The target was MscS from Micrococcaceae, annotated as a mechanosensitive ion channel protein; the sequence used may represent a single domain.

Target sequence: MAFDDDKQLRELRRVLPLAHLTVGELWLKYFAIGGSAGQFEVEAYLFAAHTLPVLERDLVAQALNEHFMDLGVDVRIPYSAAVDPGGETGSGELGG

Starting binder, a miniprotein of 63 residues: SPALRRRIAQLMAVIGFLLAKVRNGEATDFEIDALGKIIANDLRFLAAQPDPEEAAEIVRENA

Modelled complex:
Amino acid sequence: MAFDDDKQLRELRRVLPLAHLTVGELWLKYFAIGGSAGQFEVEAYLFAAHTLPVLERDLVAQALNEHFMDLGVDVRIPYSAAVDPGGETGSGELGG
Amino acid sequence: SPALRRRIAQLMAVIGFLLAKVRNGEATDFEIDALGKIIANDLRFLAAQPDPEEAAEIVRENA
């Protein structure tokens, strides 16, 4: 189904309770780093009722990851490139 | 620019909402920290705009 293709969302939902954030608080962190989707649309994404563009999904993940870093919680939500390795040149740049 | 106008309108609404919570003693430490980050990020965003007069006009319209 469509929500099974969103491994990022599944991980996000698994760890979200550890953040101790309301949806509104999460949205504020997302907005603060440049997120452009409305709070209602982010909430719908979190409940798997709608999807967001890749950039916006990654900003939601980034907002939570920064929050976990601030809390000292050893949890990290993968970004879309990590859960969808079918991405193009981005996966090849890490040769190092 | 429609994107600039949208961001400024959202910013004014969010700042106003958070400031109202501060006045009522209802803002959490999280919300106060978010307010500071929003202001810092969006001041940098506005300072980087190629047409600062357009940004100023839009802010004035939303004041």
């Amino acid at each position: 189904m469509a929500f099974d293709d969103d491994k990022q969302l599944r991980e996000l939902r698994r760890v979200l309770p550890l953040a101790h954030l309301t949806v509104g608080e999460l949205w504020l962190k997302y907005f603060a780093i440049g997120g452009s989707a409305g709070q209602f649309e982010v909430e719908a994404y979190l409940f798997a009722a709608h999807t967001l563009p890749v950039l916006e999904r990654d900003l939601v993940a980034q907002a939570l990851n920064e929050h976990f870093m601030d809390l000292g919680v050893d949890v990290r939500i993968p970004y879309s490139a990590a859960v969808d390795p079918g991405g193009e040149t981005g996966s090849g740049e890490l040769g190092g | 620019s429609p994107a600039l106008r949208r961001r400024i309108a959202q910013l004014m609404a969010v700042i106003g909402f958070l400031l109202a919570k501060v006045r009522n003693g209802e803002a959490t430490d999280f919300e106060i920290d978010a307010l500071g980050k929003i202001i810092a990020n969006d001041l940098r965003f506005l300072a980087a705009q190629p047409d600062p007069e357009e940004a100023a006009e839009i802010v004035r319209e939303n004041a």

The site comprised a helical stretch of the target, bearing Glu25, Trp27, Leu28, Lys29, Phe31, Ala32 and Ile33, together with the loop residues Leu21 and Gly34 through Ala37. The binder faced it with the first two of its three helices. All structures and binding effects described here were computed, and none was measured. Each mutant was made from the best binder so far, called the reference, and compared with it.

The first mutant changed Leu11 to Tyr, Gly16 to Ala and Asn41 to Arg. In helix 1, Leu11 had grazed target Phe31 and Gly16 had no steady partner; in helix 2, Asn41 had brushed target Ala32 and Gly34. The changes seemed to hurt predicted binding, and were dropped. No reliable complex emerged, so contacts could not show which substitution was responsible.

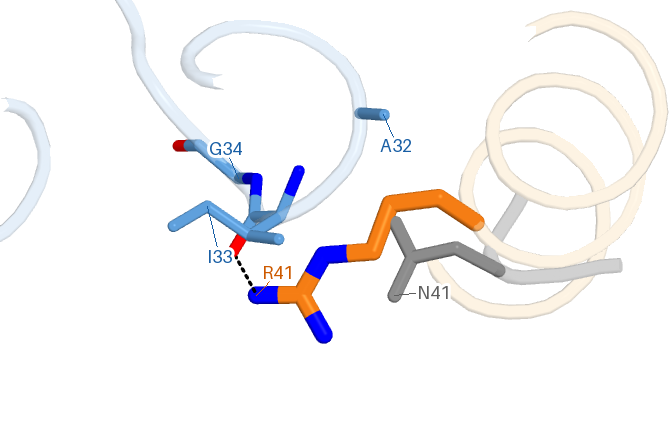
Asn41 to Arg is shown with target Ala32, Ile33 and Gly34, with the old side chain gray, the new one orange and target residues blue. The close-ups each come from a single predicted structure, whose polar contacts are dashed; some don't hold up in repeat predictions, and the text doesn't count them.

The second mutant changed Glu31, a helix 2 residue lightly touching target Leu28, to Lys. Computationally, it bound far less favorably than the reference, which was retained. Its placement on the target was uncertain. The charge reversal may have been unwelcome near a surface bearing target Lys29, although the original contact alone did not explain the loss.

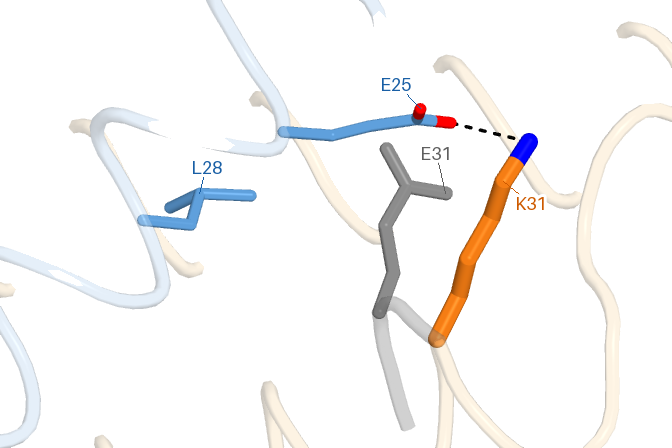
Glu31 to Lys is shown with target Glu25 and Leu28.

The third mutant changed Leu11, at the edge of target Phe31, to Gln, and Asp33, a helix 2 residue without a steady contact, to Tyr. The predicted effect was to weaken binding greatly, and both were discarded. No dependable binding arrangement was found. A polar amide may have suited the aromatic ring poorly, but its effect could not be separated from that of binder Tyr33.

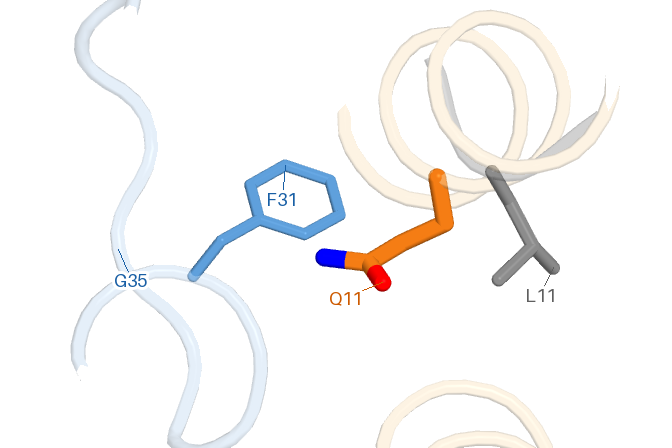
Leu11 to Gln is shown with target Phe31 and Gly35.

The fourth mutant changed Ile38, which lay in helix 2 against target Phe31 and Ala32, to Leu. Computed affinity showed a steep decline from the reference, so isoleucine stayed. The mutant could not be placed reliably. Because these side chains are equal in size and similarly hydrophobic, the position of the branch probably mattered.

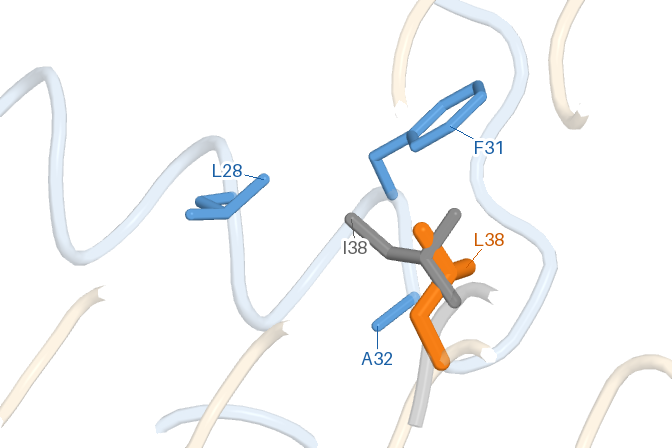
Ile38 to Leu is shown with target Leu28, Phe31 and Ala32.

The fifth mutant changed Ala34 in helix 2 to Gln. The alanine had only just reached target Leu28 and Ala32. This change appeared to help predicted binding, and the mutant became the reference. Gln34 rested against target Leu28 and Lys29, suggesting that its longer side chain filled space a methyl group had left open.

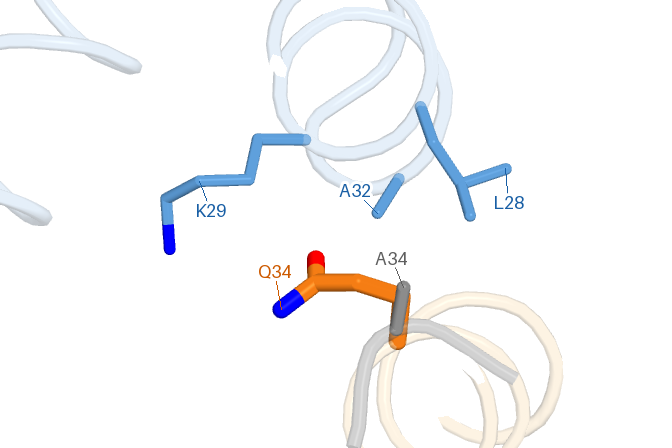
Ala34 to Gln is shown with target Leu28, Lys29 and Ala32.

The sixth mutant changed Glu31 to Ser and Gln34 to Val, replacing a marginal neighbor of target Leu28 and the new partner of target Leu28 and Lys29. In the model, it bound much less favorably than the reference and was set aside. No convincing complex formed. Shorter side chains, loss of negative charge and valine's low helix propensity were all possible causes.

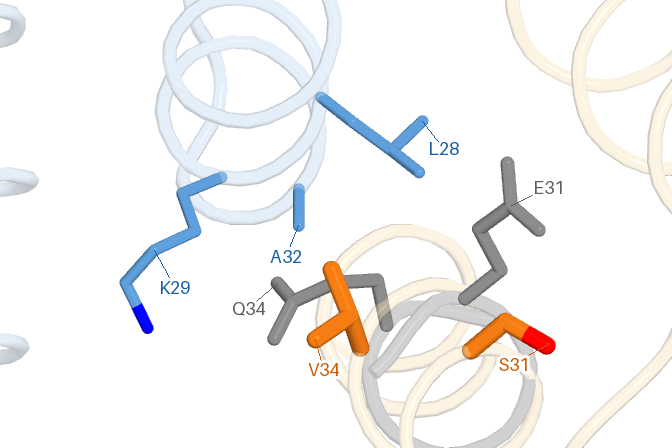
Gln34 to Val and Glu31 to Ser are superimposed on the reference pose, with target Leu28, Lys29 and Ala32.

The seventh mutant changed Gly16 to Ala, Leu43 to Arg and Glu57 to Arg, one in each helix. None of the original residues had touched the target consistently. Together the substitutions were predicted to weaken binding sharply, and none was kept. The binder had no well-defined position, perhaps because the changes disturbed its own fold or made it too positive.

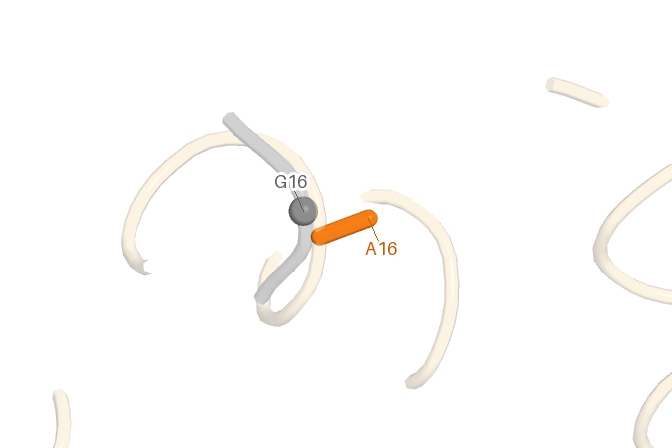
Gly16 to Ala is shown, with no target residue near enough to draw.

The eighth mutant changed Gln10 in helix 1 to Tyr. The glutamine had lain against target Phe31 and formed a hydrogen bond to the backbone of target Ser36. Predicted affinity declined, and the reference stood. Tyr10 touched target Phe31 and Gly38 but lacked the hydrogen bond, for which the extra packing apparently did not compensate.

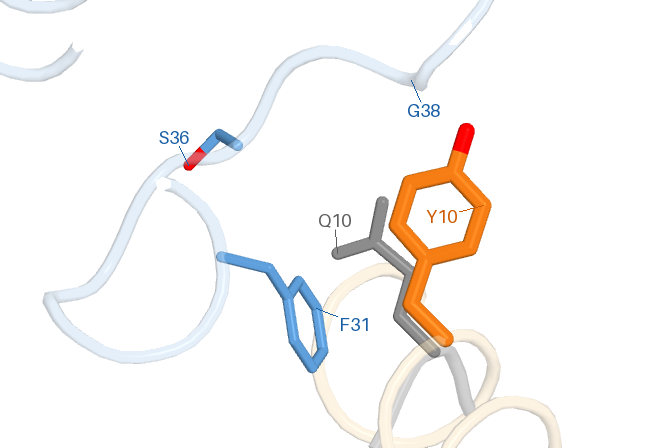
Gln10 to Tyr is shown with target Phe31, Ser36 and Gly38.

The ninth mutant changed Phe17 to Glu, Asp42 to Phe and Asn62 to Leu, in helices 1, 2 and 3 respectively. None had a steady target contact. The changes seemed to improve computed binding, and all three entered the reference. The new residues made no steady contacts either, but others shifted. Binder Phe30 gained target Leu28, while binder Arg7 gained a hydrogen bond to the backbone of target Gly34 and packing against Ser36. Arg7 also gave up its hydrogen bond to the backbone of target Phe31 and its packing against Phe31 and Gly34. The benefit was presumably indirect, perhaps an adjustment of the helices, and could not be assigned to one substitution.

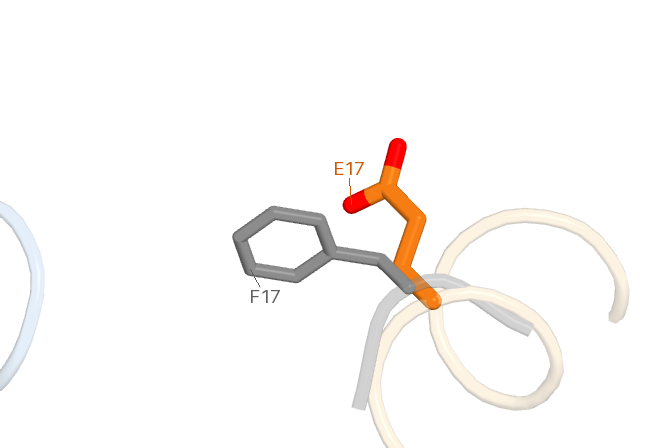
Phe17 to Glu is shown, with no target residue close enough to appear.

The tenth mutant changed Leu11 to Tyr and Asn41 to Leu. Leu11 by then sat against target Phe31, while Asn41 skimmed target Phe31, Ala32 and Gly34. Computationally, this binder bound more favorably than the reference and replaced it. Tyr11 kept the contact with target Phe31, and Leu41 settled against target Ala32. An aromatic pairing and a nonpolar cover for alanine were both plausible gains. Tyr11 had also appeared in the first mutant, illustrating how a losing combination need not rule out each of its members.

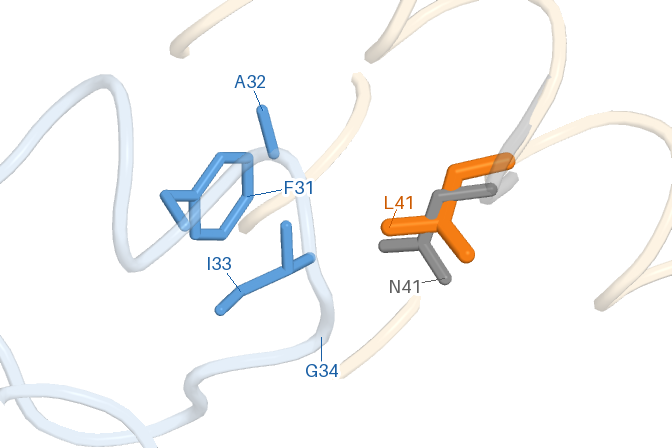
Asn41 to Leu is shown with target Phe31, Ala32, Ile33 and Gly34.

The eleventh mutant changed Gln10 to Met, Gln34 to Val and Lys37 to Glu. Gln10 had engaged target Phe31 and Ser36, Gln34 had covered target Leu28 and Lys29, and Lys37 in helix 2 had held a like charge near that lysine. Modelled affinity fell far below that of the reference, and the mutant was dropped. Met10 and Val34 kept the packing partners, but the hydrogen bond to target Ser36 disappeared, and Glu37 only grazed target Lys29 and Ala32. Binder Arg7 also lost target Ser36, and binder Ile38 lost target Leu28. These losses probably outweighed any relief of charge repulsion.

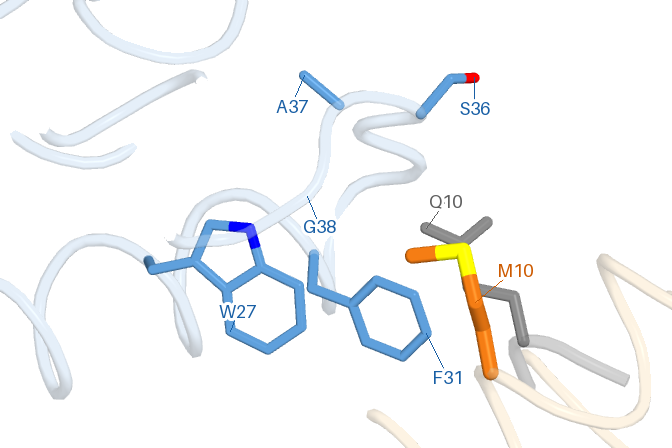
Gln10 to Met is shown with target Trp27, Phe31 and Ser36 through Gly38.

The twelfth mutant changed Val14, nestled in helix 1 against target Trp27 and Phe31, to Trp, and Lys37, near target Lys29, to Tyr. The pair appeared to hurt predicted binding badly and was rejected. No trustworthy complex was obtained. Tryptophan may have been too large for valine's space, although binder Tyr37 could also have contributed.

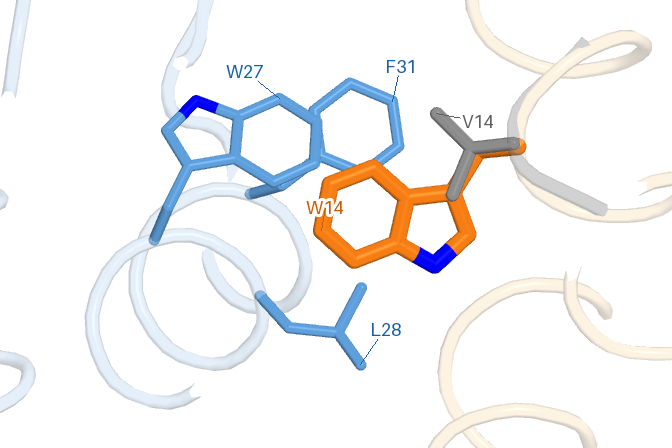
Val14 to Trp is superimposed on the reference pose, with target Trp27, Leu28 and Phe31.

The thirteenth mutant changed Tyr11, a partner of target Phe31, to Lys. By calculation, it bound far less favorably than the reference, so tyrosine remained. Lys11 still touched the ring, but binder Arg7 lost its hydrogen bonds to the backbone of target Gly34 and Gly35, and binder Leu41 left target Ala32. Replacing a ring with a flexible positive side chain, one turn from Arg7, probably unsettled the surrounding interface.

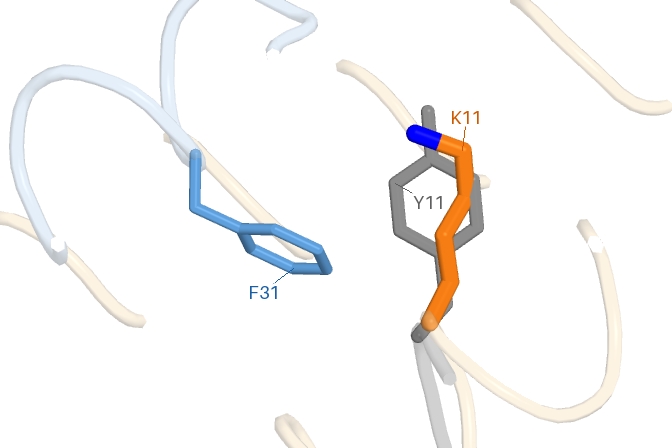
Tyr11 to Lys is shown with target Phe31.

The fourteenth mutant changed Tyr11 to His and Leu18 to Val, at helix 1 positions that had met target Phe31 and Leu28 respectively. The expected effect was to weaken binding greatly, and neither was carried forward. Both contacts persisted, but binder Leu41 again lost target Ala32. The smaller side chains may have reached the same partners while fitting them less snugly.

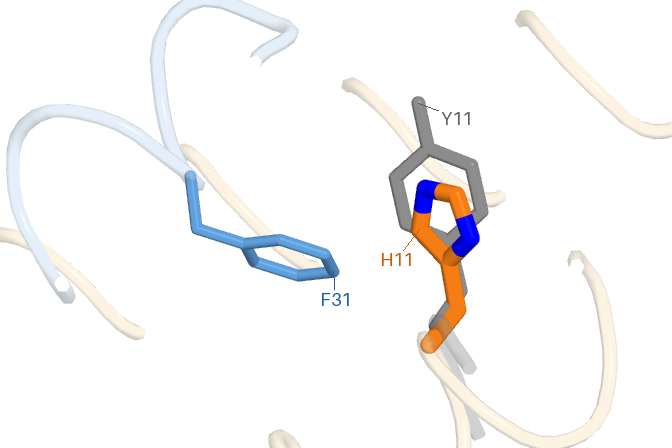
Tyr11 to His is shown with target Phe31.

The fifteenth mutant changed Val14 to Pro, Phe30 to Tyr and Leu41 to Asn. Val14 had touched target Trp27 and Phe31; Phe30, in helix 2, had spanned target Leu21, Glu25, Leu28 and Lys29; and Leu41 had covered target Ala32. Predicted affinity dropped steeply, leaving the reference unchanged. The binding geometry was unresolved. Proline likely disrupted helix 1, though added polarity at the other two positions may also have been costly.

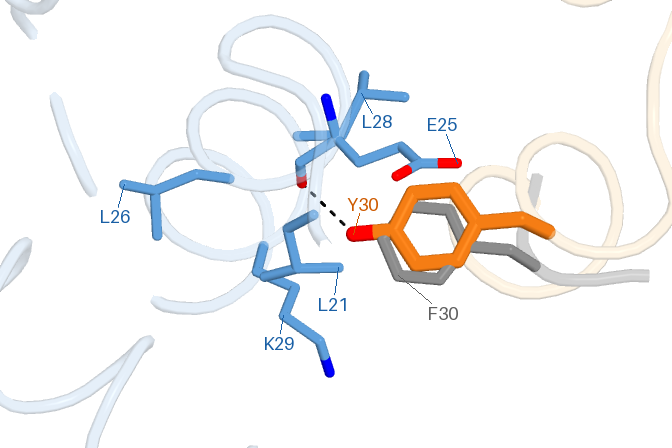
Phe30 to Tyr is shown with target Leu21, Glu25, Leu26, Leu28 and Lys29.

The sixteenth mutant changed Arg7 to Asn, Ile38 to Leu and Leu41 to Gly. Arg7 had reached from helix 1 to the target loop at Gly34 through Ser36, Ile38 had met target Leu28, Phe31 and Ala32, and Leu41 had shared that alanine. The changes seemed to damage modelled binding severely and were discarded. No reliable placement was found. Leu38 had already been unfavorable alone, and shortening the other two side chains probably removed further support.

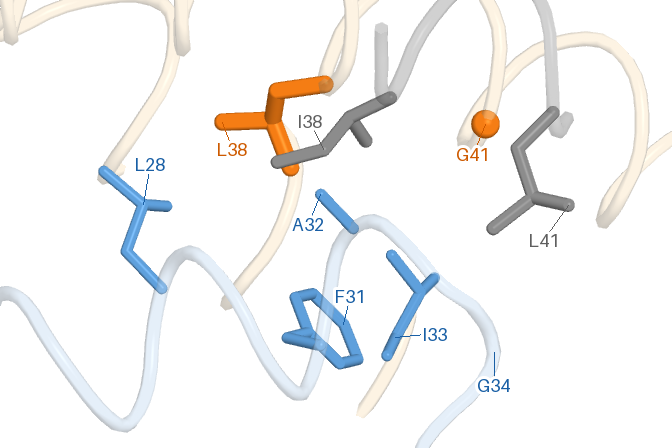
Ile38 to Leu and Leu41 to Gly are shown with target Leu28 and Phe31 through Gly34.

The seventeenth mutant changed Gln10, the partner of target Phe31 and Ser36, to Met, and Leu41, the partner of target Ala32, to Pro. Computationally, it bound much less favorably than the reference and was not kept. Its contacts could not be established. Methionine could not supply glutamine's hydrogen bond, and proline may have distorted helix 2.

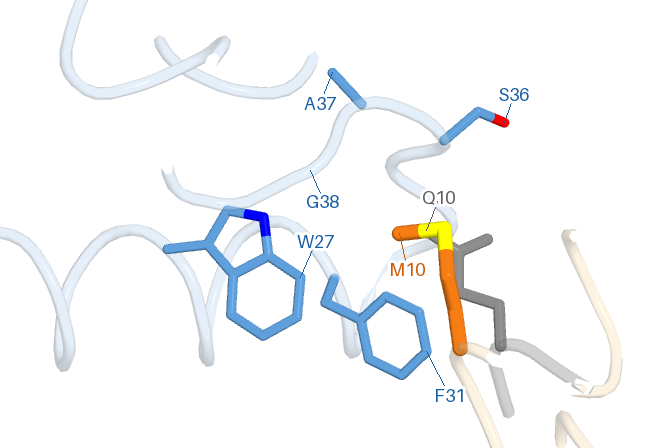
Gln10 to Met is shown with target Trp27, Phe31, Ser36, Ala37 and Gly38.

The best design was therefore the tenth mutant, which had a confidently modelled interface and was predicted to bind far better than the start. It carried Leu11 to Tyr, Phe17 to Glu, Ala34 to Gln, Asn41 to Leu, Asp42 to Phe and Asn62 to Leu.

Final sequence: SPALRRRIAQYMAVIGELLAKVRNGEATDFEIDQLGKIIALFLRFLAAQPDPEEAAEIVRELA

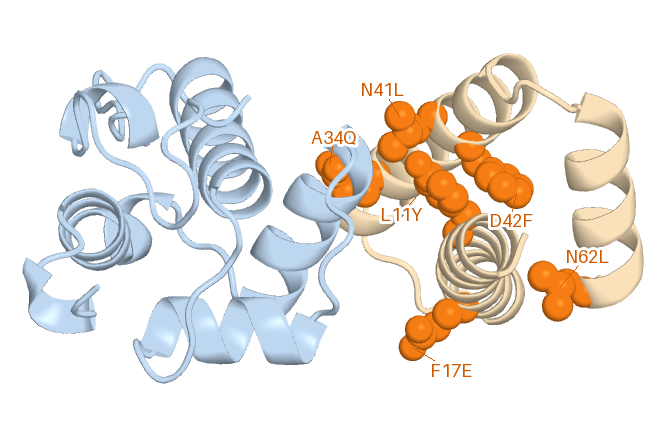
The final complex is shown with the target pale blue, the binder pale orange and side chains differing from the start as orange spheres.

Overall, the predictions favored close, largely nonpolar packing against the target helix, with hydrogen bonds to the adjoining loop. On binder helix 1, this meant aromatic Tyr11 against target Phe31, compact Val14 against target Trp27 and Phe31, and Leu18 against target Leu28, while the long polar side chains of Arg7 and Gln10 reached the target backbone from Gly34 to Ser36. On helix 2, it meant aromatic Phe30 and extended Gln34 over target Leu28 and Lys29, beta-branched Ile38 among target Leu28, Phe31 and Ala32, and nonpolar Leu41 on target Ala32. Away from the interface, binder Glu17, Phe42 and Leu62 were favored as a group.

The clearest binder substitutions to avoid, each predicted to weaken binding on its own, were Tyr at position 10, Lys at 11 or 31, and Leu at 38. Less certainly, because they came only in combinations, the predictions disfavored proline in the contacting helices, a bulky residue at 14, and shorter side chains at 7, 18, 34 or 41.